An asparagine lies between an aspartate and a pair of isoleucines on one strand of the target, a Streptococcus protein of the 3-hydroxyacyl-ACP dehydratase FabZ family. That short run of charged, polar and greasy side chains, with a helix nearby, was the site for a 113-residue nanobody. Every structure and effect on binding described here came from computation, not measurement.

The target sequence: MDKISMIDNIIYLDTHRIITERRLTMSEDVFGDHFPLFPVLPGVLLLEMISQSLTLFLASFQFPNFFELNFEKVKFQNYARPGDCLKAEIVLKKETIKEYTFSADIKTDTKSIAKIKKIKIIKKGY

The starting nanobody: QVQLQESGGGLVQPGGSLRLSCAASGTTLSGHLTGWYRQAPGKERELVASIGRGDRTAYAESVEGRFTISRDNVKNTLYLQMNSLKPEDTAMYYCRDFNTNSWGQGTQVTVSS

The two are predicted to dock like this:
């Protein structure tokens, strides 16, 4: 399966958080089979946006390779549709020797799309 | 082997301008997420400007309206045009290609009266 990029640009990045963006257009393959008369972005691709953003964050500060990504307390609040510009904000909440804990929020200028209260990443090779 | 080489830094008076260049080899920057960082003495490294897919750009609030990021896909070079420079812009400036997780070695910008 070809990997779909969910990141158009990085808007903000420091040692505690990353904000990425993705503009959705009507011609996106991601809308193909999902509700053809009312296109919405599948929730799994919202989680993919978060995963790709976390990868960029961890690589930016020489974080070690990680092995496992667990999403907890995922809440989908509104549909993401063609024409939306998604911003994913991911915030580092806790770091231990063996794992990181993050929270994430995906929104547009006008609506909240998804919130994840806890994302755990297990450090690989520690 | 991916290499990024910055140039164009130097000493400039407040209100002046500089254009930084980042020449890439071993990768093609077209379509990549790329950006410029800076690090002033005693401060954390910060993302100053980024350019991504479809040439979408973003800027730190402290430089918006004064700095312009661009890239020349023929020359495989990333640029940062810095106008209206302030003493607070004094820092080591680094380019980065996020797709290859590659950094340049930096070019010094010093703004002093």
């Amino acid at each position: 399966m070809d990997k779909i990029s969910m990141i158009d640009n990085i808007i903000y990045l420091d040692t505690h958080r990353i904000i990425t963006e993705r503009r959705l257009t009507m011609s996106e393959d991601v809308f193909g089979d999902h509700f053809p008369l009312f296109p919405v972005l599948p929730g799994v691709l919202l989680l993919e946006m978060i995963s790709q953003s976390l990868t960029l964050f961890l690589a930016s500060f020489q974080f070690p390779n990680f092995f496992e990504l667990n999403f907890e307390k995922v809440k989908f609040q509104n549909y993401a549709r063609p024409g939306d510009c998604l911003k994913a904000e991911i915030v580092l909440k806790k770091e231990t020797i063996k794992e990181y804990t993050f929270s994430a929020d995906i929104k547009t200028d006008t609506k909240s799309i998804a919130k994840i209260k806890k994302i755990k990443i297990i450090k690989k090779g520690y | 082997q991916v290499q990024l080489q910055e140039s164009g830094g130097g000493l400039v008076q407040p209100g002046g301008s500089l254009r930084l260049s980042c020449a890439a080899s071993g990768t093609t920057l077209s379509g990549h997420l790329t950006g410029w960082y800076r690090q002033a003495p005693g401060k954390e490294r910060e993302l100053v400007a980024s350019i991504g897919r479809g040439d979408r750009t973003a800027y730190a609030e402290s430089v918006e309206g004064r700095f312009t990021i661009s890239r020349d896909n023929v020359k495989n070079t990333l640029y940062l045009q810095m106008n209206s420079l302030k003493p607070e812009d004094t820092a080591m400036y680094y380019c980065r290609d996020f797709n290859t997780n590659s950094w340049g070695q930096g070019t010094q910008v010093t703004v002093s009266s």

Residues are numbered sequentially along each chain, without an antibody numbering scheme. In the starting model, the nanobody's CDR2 ran along target D8 to I11, CDR1 touched N9 and I10, and CDR3 reached from I10 to the helix carrying L56, A59 and S60. Each step made one mutation in the best design so far, called the reference.

The sequence containing L33A, in CDR1, was predicted to bind the target far more loosely. The leucine had rested against target N9 and I10, and with alanine no reliable pose emerged. A lone methyl group was probably too short to cover that part of the strand.

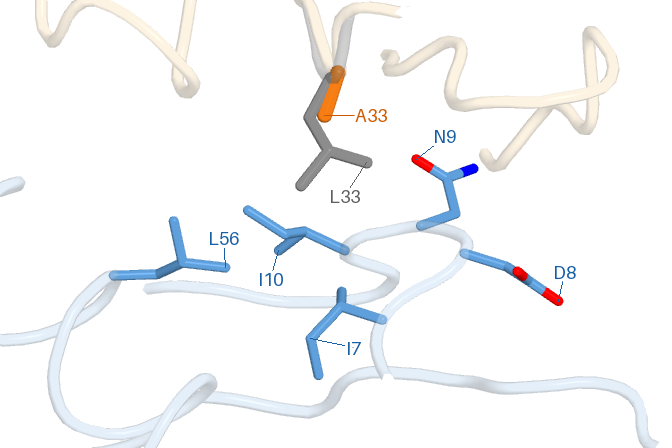
L33A laid onto the earlier design's pose near target N9, I10 and L56, with the old side chain gray, the new one orange and target residues blue. The close-ups each come from a single predicted structure, whose polar contacts are dashed; the discussion ignores those that don't recur across predictions.

For R53F, in CDR2, the computed verdict was strongly detrimental. The arginine had lain against target D8, forming a salt bridge and a backbone-to-backbone hydrogen bond with it, and had also bonded to the backbone of S5. The variant could not be placed with confidence. Phenylalanine offers bulk but no charge, which likely made it a poor partner for an aspartate.

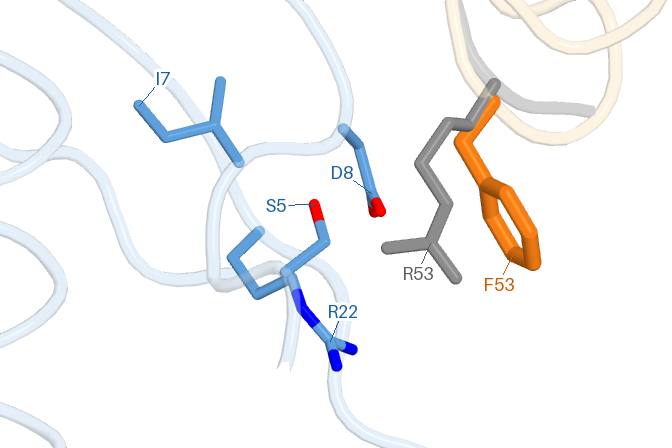
R53F beside target S5, I7, D8 and R22.

G54R, also in CDR2, was predicted to bind tighter than the reference. Glycine had made no lasting contact, whereas arginine formed salt bridges with target D8 and E28 and hydrogen-bonded to the backbone of R23, despite the like charge of nearby R22. The rest of the binder adjusted too: G52 gained a backbone hydrogen bond to target N9, while R56 stopped leaning on target R23 and R96 lost its bond to target A59. The gain could not be pinned on any one of these contacts. G54R was carried forward.

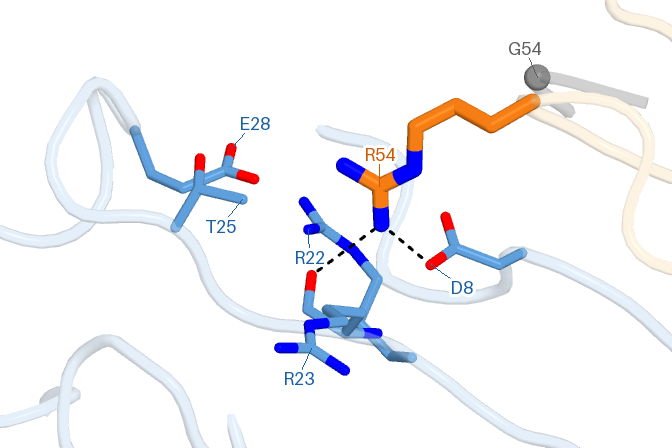
G54R among target D8, R22, R23, T25 and E28.

Against this new reference, G52A came out much weaker in the prediction. The CDR2 glycine's backbone had bonded to target N9, and the alanine variant found no convincing pose. Glycine permits close approaches and backbone angles that other residues resist, so even a methyl group may have crowded the loop.

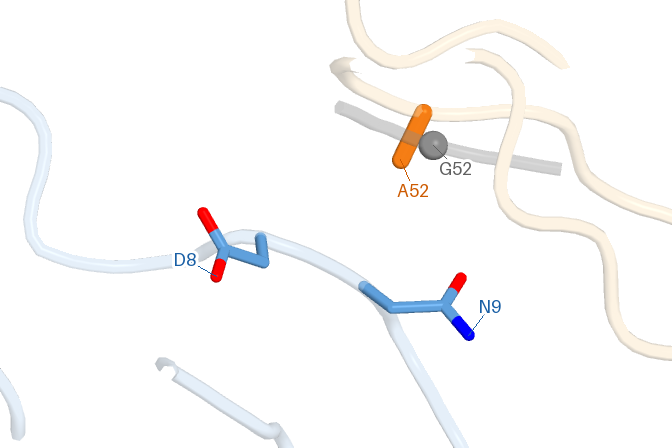
G52A next to target D8 and N9.

S50T, in CDR2, was expected to raise affinity. Threonine kept serine's hydrogen bonds to target N9 and the backbone of I10, and binder F98 now also touched target L13. Perhaps the branched side chain held the hydroxyl more steadily while remaining compact. This design became the reference.

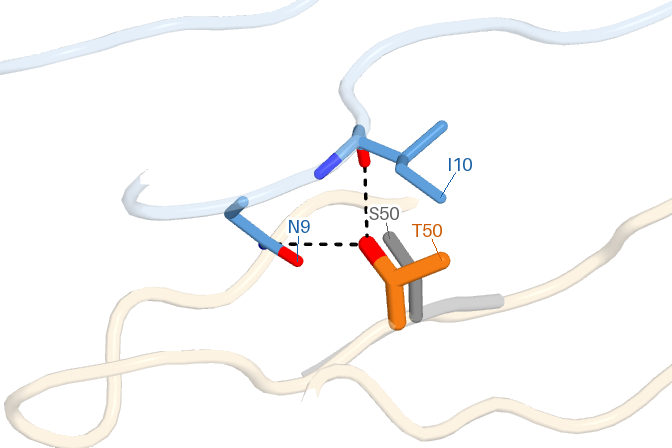
S50T with target N9 and I10.

The sequence containing R96S, in CDR3, bound more loosely in the model. Arginine had hydrogen-bonded to S60 on the target helix, and serine, presumably too short, made no consistent contact. New packing of binder L47 on target Y12 and binder N101 on target A59 did not make up the difference.

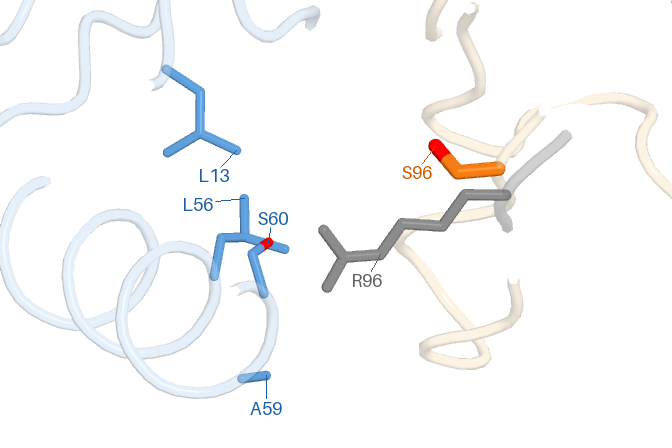
R96S near target L13, L56, A59 and S60.

The computed verdict on F98Y, in CDR3, was heavily detrimental. Phenylalanine had sat against target I10 and L13; tyrosine kept I10 but traded L13 for L56. Other packing shifted, with binder Y37 taking up target L13, and binder G52 lost its bond to target N9. A hydroxyl among these greasy side chains may have displaced the ring and unsettled the strand contacts.

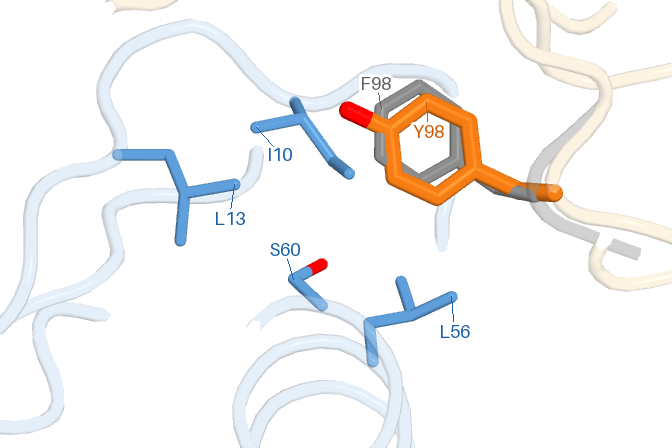
F98Y among target I10, L13, L56 and S60.

So, T50N versus the reference: the variant was predicted to bind more weakly. Asparagine still hydrogen-bonded to target N9 and the I10 backbone, and even added packing on I10, while binder Y37 picked up target L13 and S60. But binder L33 left target I7, R53 left target S5, and G52 lost its bond to N9. The longer amide seemed to keep its own partners at its neighbors' expense.

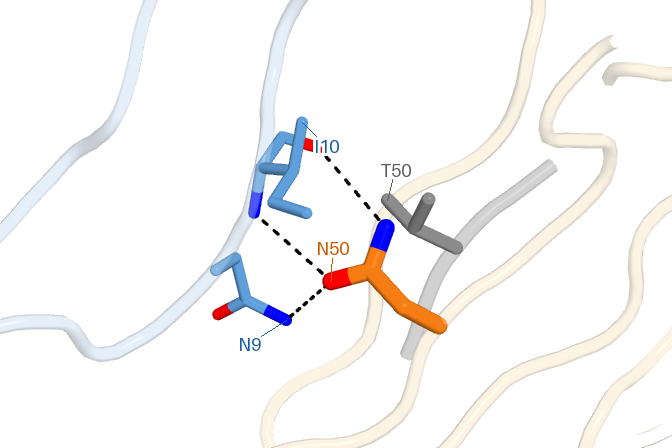
T50N with target N9 and I10.

R56K, in CDR2, was weaker than the reference in the prediction. Lysine preserved the salt bridge with target E21 and the backbone bond to N9, but packed against E21 where arginine had packed against N9. Binder L33 slid from target I7 and L56 toward N9, and the G52 bond to N9 disappeared. Positive charge alone was apparently not enough, and arginine's broad, flat tip may have seated the loop better.

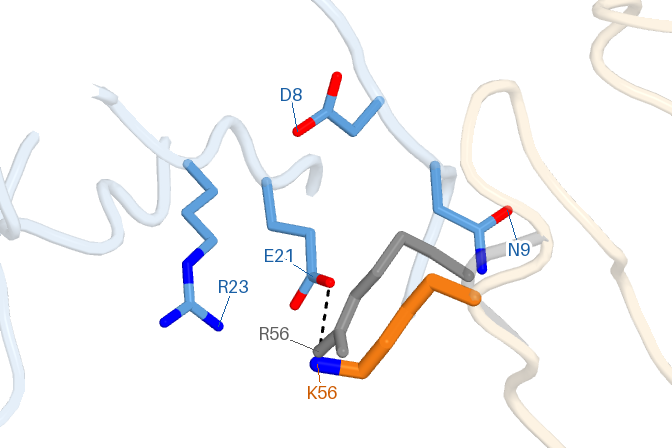
R56K near target D8, N9, E21 and R23.

L33I was expected to raise affinity for the target. Leucine had been touching target I7, I10 and L56. Isoleucine gave up the helix and lay along I7, D8, N9 and I10, while binder T50 also settled against I10. The two side chains are the same size, so branching closer to the backbone probably suited the strand's shape. L33I joined the reference.

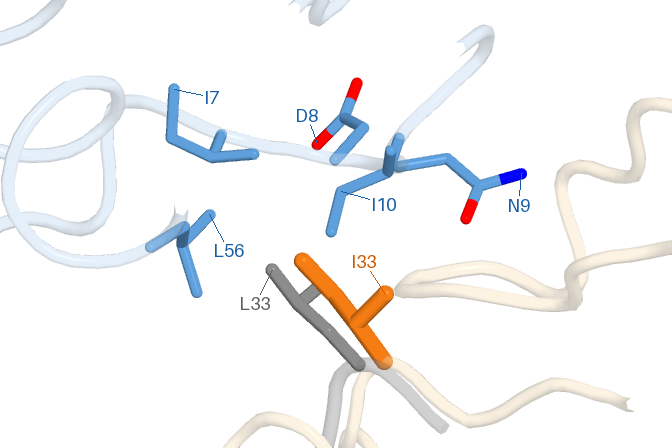
L33I beside target I7, D8, N9, I10 and L56.

The sequence containing R54G, a return to the original residue, was predicted to bind about as tightly as the reference. The salt bridges to target D8 and E28 and the bond to the R23 backbone all vanished at no evident cost. The contacts did not explain this, though with T50 and I33 in place the interface may no longer have needed whatever the arginine first supplied. The reference kept R54.

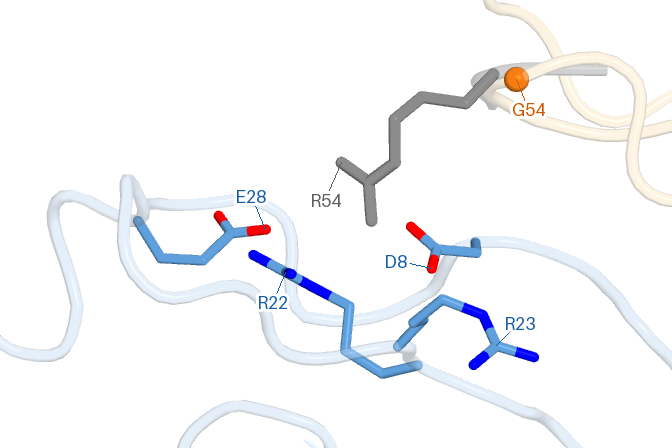
R54G near target D8, R22, R23 and E28.

For F98R, the modelled verdict was severely detrimental. The ring that had covered target I10 and L13 was gone, and no dependable pose remained. Burying a charge against hydrophobic residues is costly, and together with tyrosine this suggested that the patch rejects polar groups.

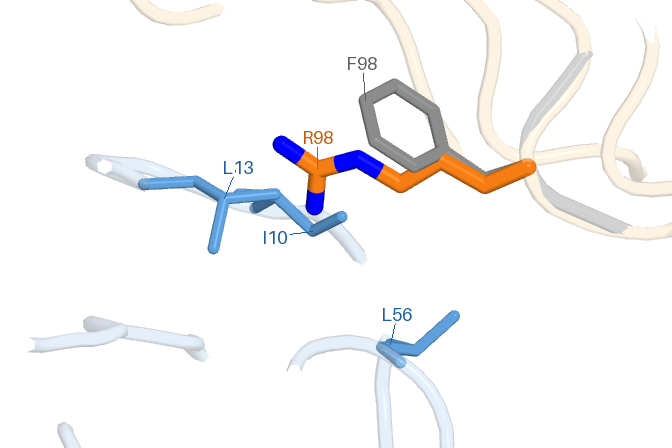
F98R laid onto the earlier design's pose, with target I10, L13 and L56.

R54L and the reference were predicted to bind about equally. Like glycine, leucine replaced the arginine's links to target D8, E28 and R23 with no stable contact. Three very different residues thus served equally well in this background, a reminder that a modelled salt bridge need not contribute much. The reference stood.

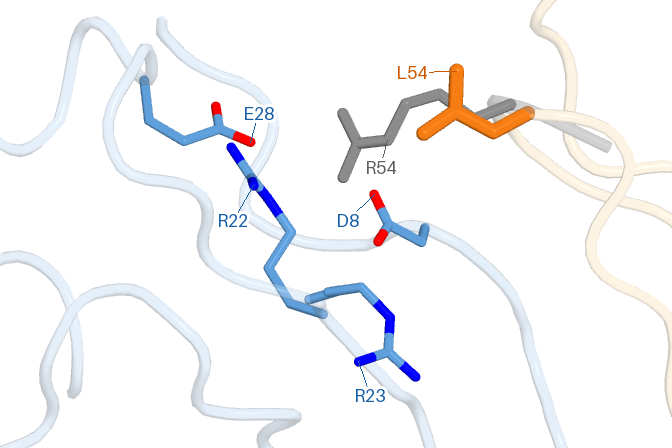
R54L near target D8, R22, R23 and E28.

I51D, in CDR2, was roughly equivalent to the reference in the prediction. Both residues only grazed target N9, while binder R56 gained packing on target E21 and R53 lost it on target S5. The side chain probably contributed little to the interface, although that says nothing of its role in the nanobody's fold. The mutation was not kept.

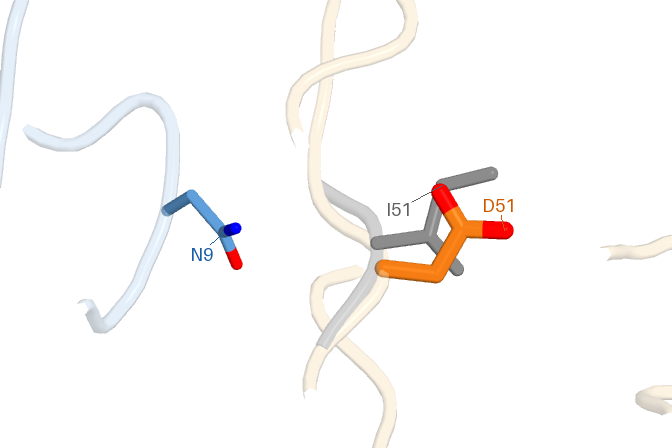
I51D next to target N9.

A58M, in CDR2, was expected to lower affinity sharply. Methionine touched target I11 just as alanine had, but binder T50 lost its packing on target I10, G52 its bond to N9, and F98 its contact with L13. The larger side chain likely acted as a wedge, propping the binder away from the strand.

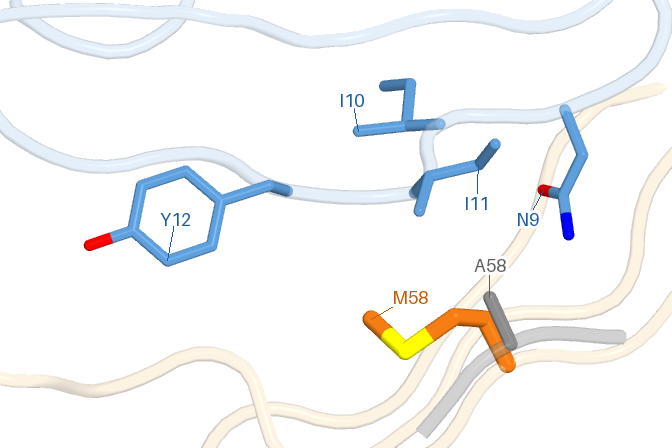
A58M along target N9, I10, I11 and Y12.

The sequence containing R53P was predicted to bind far more loosely. Proline still touched target D8, but the salt bridge, the backbone hydrogen bond and the packing on S5 were lost. Neighboring contacts rearranged, with binder G52 and R54 losing their bonds to target N9 and R23. Proline has no backbone NH and, like phenylalanine, no charge to offer D8, which plausibly explained the loss.

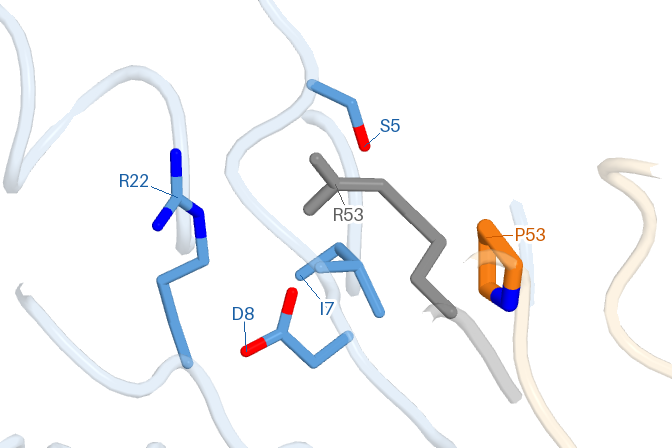
R53P beside target S5, I7, D8 and R22.

The computed verdict on G52S was strongly detrimental. Serine pressed against target N9 in place of glycine's backbone hydrogen bond. Binder I33 and R53 shifted toward target I4, and R53 lost its salt bridge with D8. As with alanine, there seemed to be no room for a side chain here.

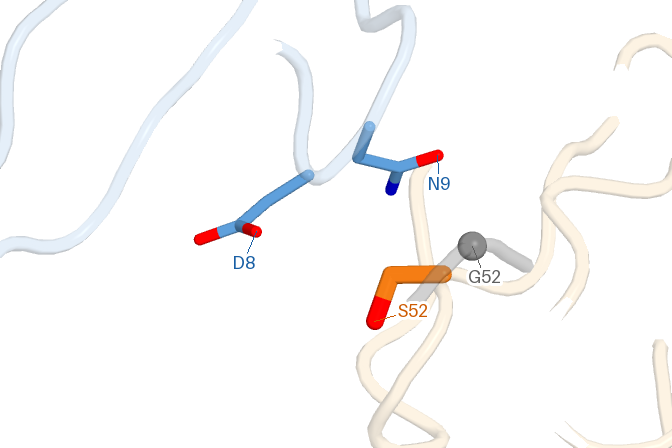
G52S next to target D8 and N9.

The best design overall carried L33I/S50T/G54R. It was predicted to bind far better than the starting nanobody, with a confidently modelled interface.

The final sequence: QVQLQESGGGLVQPGGSLRLSCAASGTTLSGHITGWYRQAPGKERELVATIGRRDRTAYAESVEGRFTISRDNVKNTLYLQMNSLKPEDTAMYYCRDFNTNSWGQGTQVTVSS

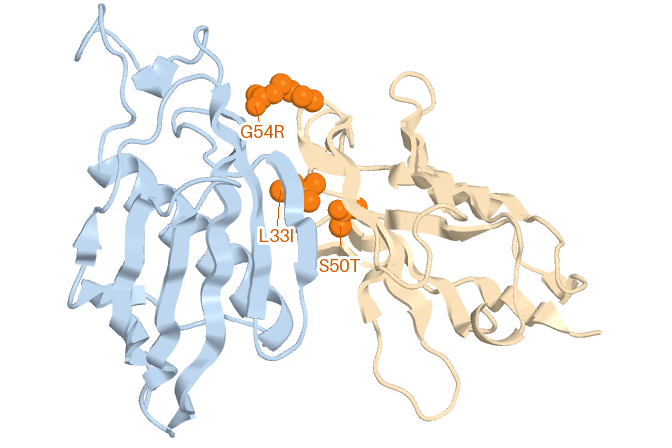
The whole final complex, with the target pale blue, the binder pale orange and the side chains that differ from the start as orange spheres.

Taken together, the predictions favored a binder that fits closely along the target's D8 to I11 strand. In CDR2 that meant a compact hydroxyl residue at 50, preferably threonine, bonding to target N9 and the I10 backbone, glycine at 52 against N9, arginine at 53 for D8, and a small alanine at 58 over I11. Arginine was preferred to lysine at binder position 56, although its salt bridge to target E21 did not persist in the final model. Outside CDR2, they favored isoleucine at 33 along target I7 to I10, phenylalanine at 98 on target I10 and L13, and arginine at 96 reaching target S60.

Binder position 51 tolerated aspartate, and position 54 accepted glycine or leucine once the other gains were in place. The predictions argued against a side chain at 52, extra bulk at 50 or 58, shortening 33 or 96, removing the arginine at 53, and placing a hydroxyl or a charge at 98.